# Designing an antibody against a YheU family protein

The target is a bacterial YheU family protein: MSEIDARLIEVPFEQLTPEALQGVLEEYCTRGGYESEISLESRIAEIRRRLAAGQARLVFDPEEGLVNVVERRV

The starting antibody Fv, numbered sequentially along each chain: VH: EVQLVQSGAEVKKPGESLRISCKGSGYTSVLDMIEWVRQMPGKGLEWMGDIIIEFSYITYSPSFQGHVTISADKSISTAYLQWSSLKASDTAMYYCARRVVRGDRIKQYWGQGTLVTVSS VL: DIVMTQTPLSLPVTPGEPASISCKSSQSLLDPKRGINRLTWYLQKPGQSPQLLIYWASRRASGVPDRFSGSGSGTDFTLKISRVEAEDVGVYYCQNRPTWHRTFGQGTKLEIK

Structure prediction before any mutation:
């Protein structure tokens, strides 16, 4: 039985400074020590494109201090 | 080094307005959230609310909603706590705190506190 | 809102002996999707601001000695100090950090007797 839902806040990525957005995306892409043949820059560029296209959104969990990239549902 | 510096002690009368501040030094690479905590004389800690400074997203404790105003000025990394009309029951120490994610760990930093005394 | 109940409220301890503080919440703090309990422990030493000790019920904050440990799940949580030192004197608070509202326990004052 779940007694609690985590507080999740949609982050309007357009309102972030370029430095804040870059930092958020770098943390997301490197969380957990992932190793990949795709460069960090290319992964970030793809996420930026999906955000700009409205295909993804940023969601902040203030209890954990984490921002996740989540598929946007229409 | 990360620091939170709060404005100085205040002595006020009931009915007066007041704004106290919490200035952070150094922005982190992640969204910055400032929390406000009240400690009445000889009592425990009470969470009042928080703000995500970058886009002014505010959450209040139900016990404090409508009684205080939380705001921020991101250009100077400062959060504010404000009363439009102070009561004697607002006499307390007020702390601000900041959560910072560094890698896979969470750190929390606290201001030194602002003592607010409201008496006739 | 979630009520946090700490016991004991006063804890006199002989230096070198263990100490244990209980925190009970009126609702589960388990986030089943993430498998974590959203419970935090703080210490406020005399005349100081509070400091973070434990988050997610059992994860020690940076710089916290390993004599401090947190355990529990759901509604029942415990902070243990394996061997109390003089610097551990102060008031210990638990806090839930659930969806929207956060509340503190009443505090447990640890003192050297």
């Amino acid at each position: 039985m779940s007694e609690i839902d985590a507080r999740l806040i949609e982050v309007p990525f357009e309102q972030l400074t370029p430095e804040a957005l870059q930092g958020v995306l770098e943390e997301y892409c490197t969380r957990g020590g992932y190793e990949s043949e795709i460069s960090l820059e290319s992964r970030i560029a793809e996420i930026r494109r999906r955000l700009a296209a409205g295909q993804a959104r940023l969601v902040f969990d203030p209890e954990e201090g984490l921002v996740n990239v989540v598929e946007r549902r229409v | 080094e990360v620091q939170l510096v709060q404005s100085g002690a205040e002595v006020k009368k009931p009915g007066e307005s007041l704004r106290i501040s919490c200035k952070g030094s150094g922005y982190t690479s992640v969204l910055d959230m400032i929390e406000w905590v009240r400690q009445m004389p000889g009592k425990g800690l009470e969470w009042m609310g928080d703000i995500i400074i970058e886009f002014s997203y505010i959450t209040y404790s139900p016990s404090f909603q409508g009684h205080v105003t939380i705001s921020a000025d991101k250009s100077i990394s400062t959060a504010y706590l404000q009363w439009s009309s102070l009561k004697a029951s607002d006499t307390a120490m007020y702390y601000c705190a900041r959560r910072v994610v560094r890698g896979d760990r969470i750190k929390q930093y606290w201001g030194q506190g602002t003592l607010v005394t409201v008496s006739s | 809102d979630i009520v946090m109940t700490q016991t004991p409220l006063s804890l006199p301890v002989t230096p070198g002996e263990p100490a244990s503080i209980s925190c009970k919440s009126s609702q589960s703090l388990l986030d089943p999707k993430r498998g974590i309990n959203r419970l935090t422990w703080y210490l406020q030493k005399p005349g100081q601001s509070p400091q973070l000790l434990i988050y997610w019920a059992s994860r020690r904050a940076s710089g916290v000695p390993d004599r401090f440990s947190g355990s529990g799940s759901g509604t029942d949580f415990t902070l243990k100090i394996s061997r109390v030192e003089a610097e551990d004197v102060g008031v210990y608070y638990c806090q839930n950090r659930p969806t929207w509202h956060r509340t503190f326990g009443q505090g447990t004052k640890l003192e050297i007797k």

All structures and effects here are computed, not measured by experiment.

## 1. Light W100F

Q: What does light W100F do to the starting design?

A: Predicted binding is weaker, so the starting design remains the baseline. Light Trp100 packs against target Arg7. With the smaller phenylalanine ring, the complex has no reliable modelled arrangement, leaving the cause unclear.

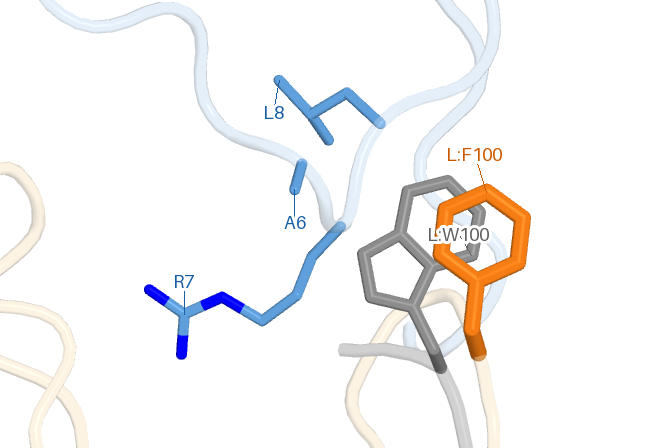
Light W100F beside target Ala6, Arg7 and Leu8, with the old side chain gray, the new orange and the target blue. In every panel, a dashed line is a polar contact in that particular model; the text goes by what most predictions agree on, which may be fewer bonds.

## 2. Heavy V100G/V101L, light W100E

Q: How does heavy V100G/V101L fare with light W100E?

A: It comes out ahead in the prediction and becomes the baseline. Heavy Val101 rested on target Gly65, while the longer leucine reaches target Arg31 and Leu66, plausibly burying more surface. Heavy position 100 makes no lasting contact either way. Light Glu100 gives up tryptophan's packing on target Arg7, so that contact is not essential here.

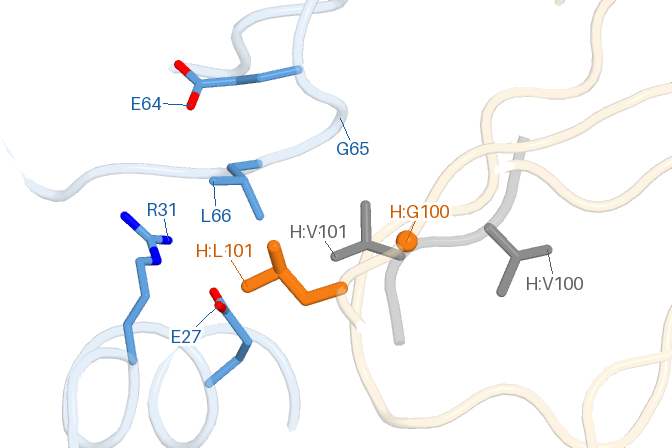
Heavy V100G/V101L near target Arg31, Gly65 and Leu66.

## 3. Heavy S29K/Y57K

Q: What happens with two lysines, heavy S29K/Y57K?

A: The design is predicted to bind far more weakly and is dropped. Heavy Ser29 lay against target Gly23, and heavy Tyr57 against target Ile9. The variant cannot be placed confidently, but long, charged side chains may suit these nonpolar contacts poorly.

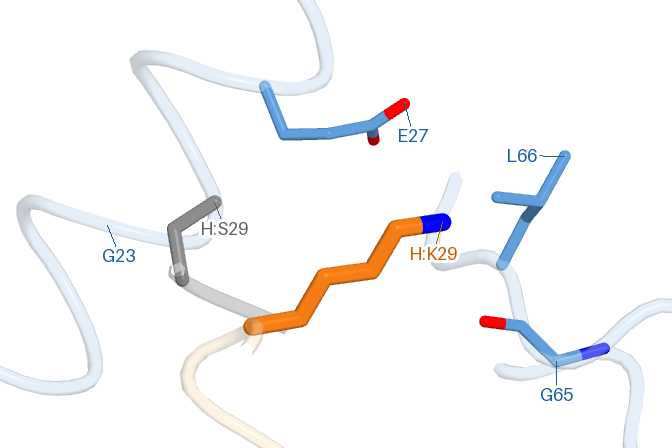
Heavy S29K overlaid on the baseline pose, near target Gly23 and Glu27.

## 4. Heavy L31K, light D31S

Q: What about heavy L31K with light D31S?

A: The pair is computed to be strongly unfavorable, and the baseline stays. Heavy Leu31 sits among target Val11, Leu16, Val24, Phe60 and Val67, while light Asp31 forms a salt bridge with target Arg7. No dependable pose emerges. Burying a charge in that hydrophobic pocket is probably costly, though losing the bridge could also matter.

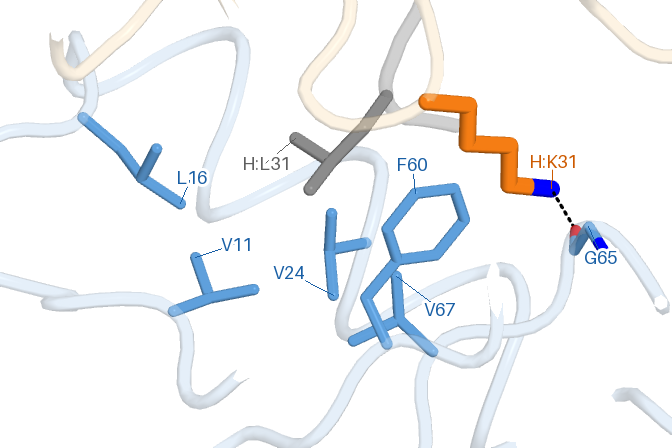
Heavy L31K among target Val11, Leu16, Val24, Phe60 and Val67.

## 5. Heavy V30P, light R102W

Q: How does heavy V30P combine with light R102W?

A: Predicted binding is stronger, giving a new baseline. In the first heavy loop, Val30 only grazed the target, whereas proline packs against target helix residues Gly23 and Val24. Light Arg102 skimmed target Pro62, whereas tryptophan covers both Pro62 and Arg7. A flat ring may suit arginine better than another positive charge does, but neither mutation is tested alone.

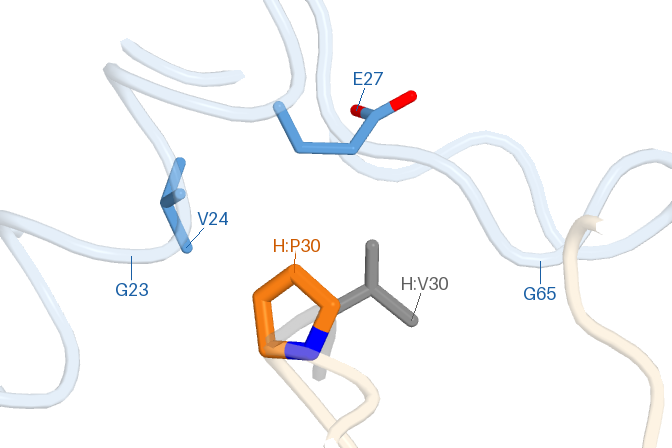
Heavy V30P beside target Gly23 and Val24.

## 6. Light L30W/T99S

Q: What is the effect of light L30W/T99S?

A: The prediction hardly moves, and the baseline stays. Light Trp30 loses leucine's backbone hydrogen bond to target Ile4, while light Ser99, like threonine, just brushes target Asp5 and Arg7. These contacts with the target's N-terminal stretch appear to matter little.

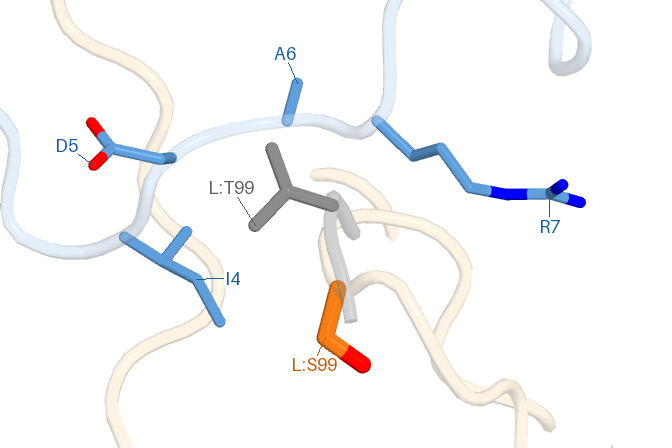
Light T99S beside target Ile4, Asp5, Ala6 and Arg7.

## 7. Heavy L31W, light P98W

Q: What follows from two tryptophans, heavy L31W and light P98W?

A: They are predicted to destabilize the complex greatly and are discarded. Heavy Trp31 keeps leucine's pocket contacts and also touches target Leu16 and Val24. Light Trp98 extends from target Ile4 to Asp5 and Ala6. However, heavy Pro30 loses its helix packing, and heavy Thr59 its hydrogen bond to target Arg7. The extra bulk may displace neighbors.

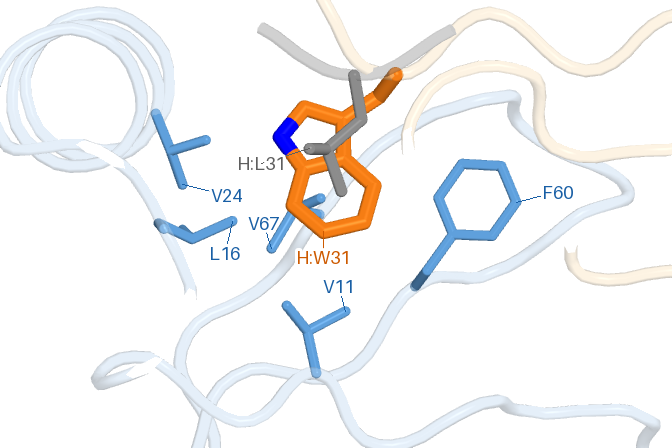
Heavy L31W among target Val11, Leu16, Val24, Phe60 and Val67.

## 8. Heavy D50L/R99S

Q: How does heavy D50L/R99S compare?

A: It falls far behind in the prediction, so the baseline holds. Heavy Asp50 formed a salt bridge with target Arg7, and heavy Arg99 hydrogen-bonded to the backbone of target Glu63. Neither replacement engages the target, probably because leucine lacks the charge and serine the reach.

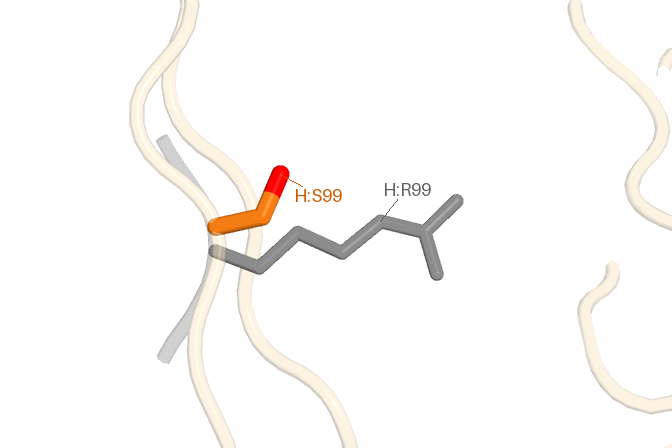
Heavy R99S, with the old binder overlaid on the new pose and no target residue close enough to draw.

## 9. Heavy L31W/F55V/I106A

Q: Where does heavy L31W/F55V/I106A land?

A: Predicted binding is much weaker, and the design is set aside. In the baseline, heavy Leu31 occupies the pocket, heavy Phe55 covers target Val11 and Pro12, and heavy Ile106 rests on target Glu64. The variant's placement is uncertain, but enlarging the first while shrinking the others could spoil the fit.

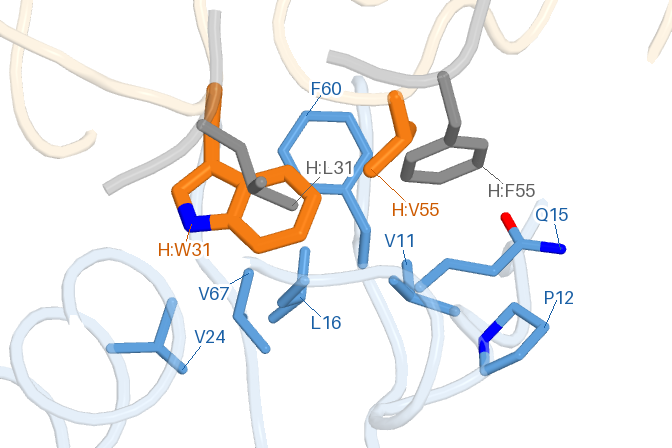
Heavy L31W/F55V near target Val11, Pro12, Leu16 and Phe60.

## 10. Heavy D32Y

Q: What does heavy D32Y do alone?

A: It is computed to be favorable and joins the baseline. Heavy Asp32 had no persistent target contact, and tyrosine only grazes target Phe60, so contacts explain little. Removing a negative charge near an acidic target may help.

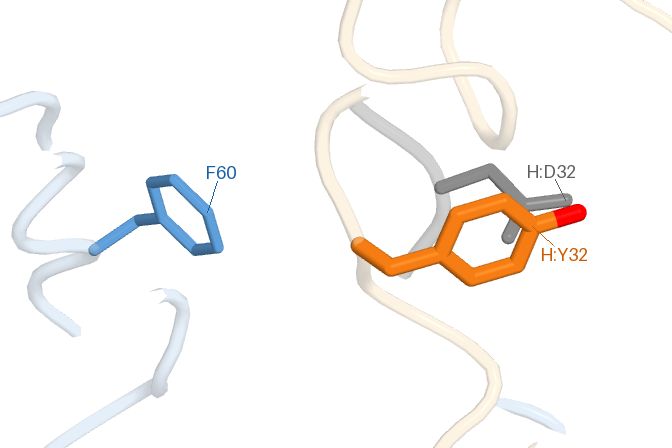
Heavy D32Y beside target Phe60.

## 11. Heavy T28A/E54S

Q: What comes of heavy T28A/E54S?

A: Predicted binding is about the same, and neither mutation is kept. Heavy Thr28 skimmed target Gly23 and Glu27, which alanine no longer reaches. Heavy Glu54 brushed target Leu16, Thr17 and Ala20, and serine retains only Leu16. Such glancing contacts seem dispensable.

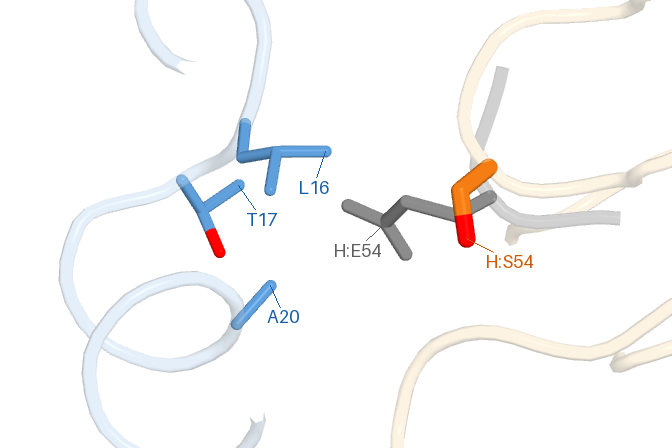
Heavy E54S near target Leu16, Thr17 and Ala20.

## 12. Heavy P30V/R102E/K107H

Q: How does heavy P30V/R102E/K107H fare?

A: It is computed to be roughly neutral, leaving the baseline unchanged. Heavy Val30 keeps proline's packing on target Ala20 and Val24 but loses Gly23, suggesting that either small nonpolar residue serves. Heavy positions 102 and 107 make no lasting target contact before or after.

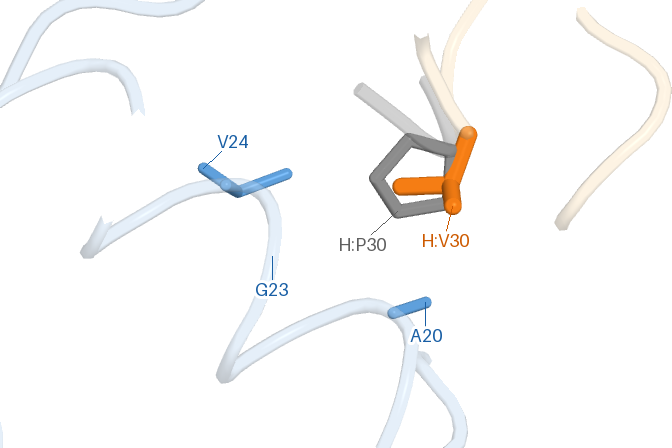
Heavy P30V beside target Ala20, Gly23 and Val24.

## 13. Light D31Y/P98L

Q: What happens with light D31Y/P98L?

A: The design is predicted to bind more tightly and becomes the baseline. Light Tyr31 packs on target Ala6, which aspartate only brushed. Light Leu98 shifts proline's packing from target Ile4 to Ala6 and keeps the backbone hydrogen bond to Arg7. Together they may give alanine's methyl group better nonpolar cover.

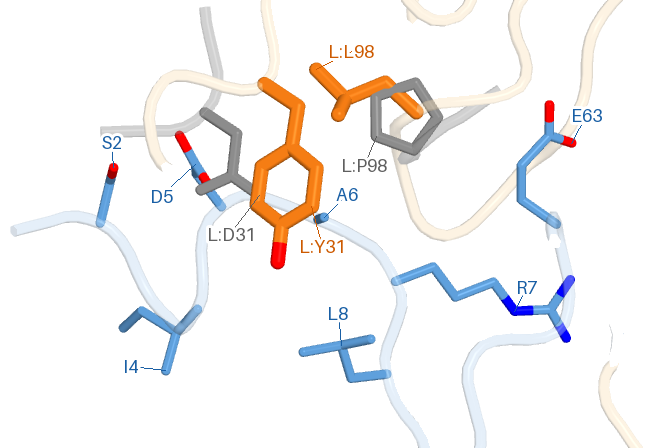
Light D31Y/P98L around target Ile4, Ala6 and Arg7.

## 14. Heavy F55Q/Y57L/R99Y

Q: What about heavy F55Q/Y57L/R99Y?

A: It is predicted to destabilize the complex sharply, so the baseline stands. Heavy Gln55 contacts target Gln15 instead of Val11 and Pro12, and heavy Leu57 only grazes target Ile9, where tyrosine packed. Heavy Tyr99 trades a salt bridge with target Glu63 for a hydrogen bond. Lost aromatic packing and lost charge pairing could both contribute.

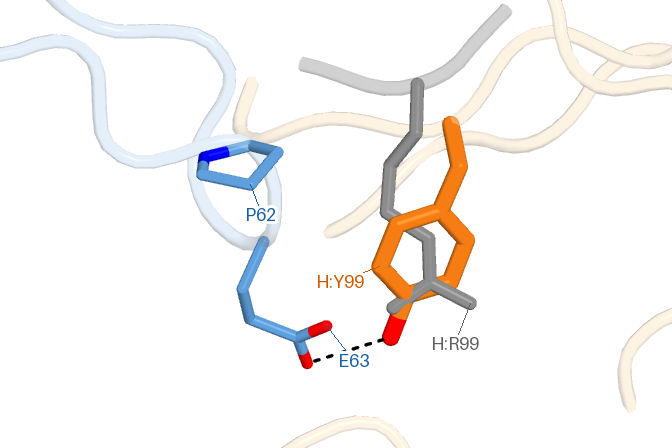
Heavy R99Y beside target Pro62 and Glu63.

## 15. Heavy E54A

Q: What does heavy E54A do alone?

A: The prediction is essentially unchanged, and glutamate stays. Heavy Glu54 packs on target Leu16 and hydrogen-bonds to the backbone of Thr17, whereas alanine merely brushes Gln15 and Leu16. That hydrogen bond apparently adds little.

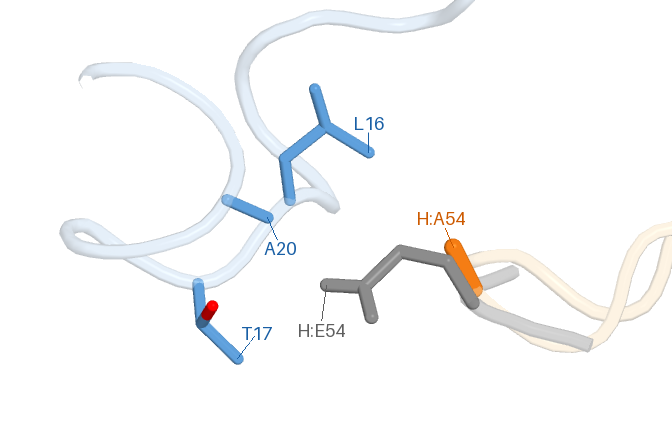
Heavy E54A near target Leu16, Thr17 and Ala20.

## What this target wants

Design 13 is the best overall, far ahead of the start in the prediction and with a confidently modelled interface. It carries heavy V30P/D32Y/V100G/V101L and light D31Y/P98L/W100E/R102W.

Its sequence is: VH: EVQLVQSGAEVKKPGESLRISCKGSGYTSPLYMIEWVRQMPGKGLEWMGDIIIEFSYITYSPSFQGHVTISADKSISTAYLQWSSLKASDTAMYYCARRGLRGDRIKQYWGQGTLVTVSS VL: DIVMTQTPLSLPVTPGEPASISCKSSQSLLYPKRGINRLTWYLQKPGQSPQLLIYWASRRASGVPDRFSGSGSGTDFTLKISRVEAEDVGVYYCQNRLTEHWTFGQGTKLEIK

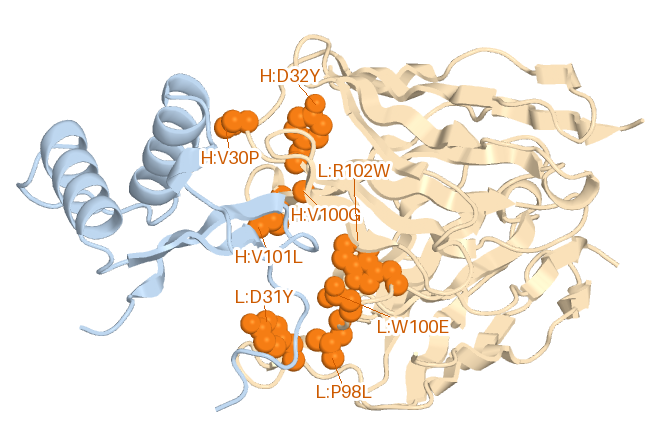
The final complex, with the target pale blue, the binder pale orange and mutated side chains as orange spheres.

The predictions favor a fitted hydrophobic core: heavy Leu31 in the pocket around target Phe60, heavy Met33 and Ile52 alongside, and aromatic heavy Phe55 and Tyr57 over target Ile9, Val11 and Pro12. At heavy 32, tyrosine is favored over aspartate. The leading design also places heavy Leu101 on target Leu66, and light Tyr31 and Leu98 on target Ala6.

Complementary charges surround this core. Target Arg7 pairs with heavy Asp50 and, in the final model, light Glu100, while light Trp102 packs against it. Target Asp61, Glu63 and Glu64 meet heavy Arg99 and light Arg34, Arg38 and Arg97.

The predictions disfavor designs with lysine or tryptophan at heavy 31, without the rings at heavy 55 and 57, or without the charges at heavy 50 and 99, although all these mutations were tried in combinations. Heavy 28, 54, 102 and 107 and light 30 and 99 appear more forgiving.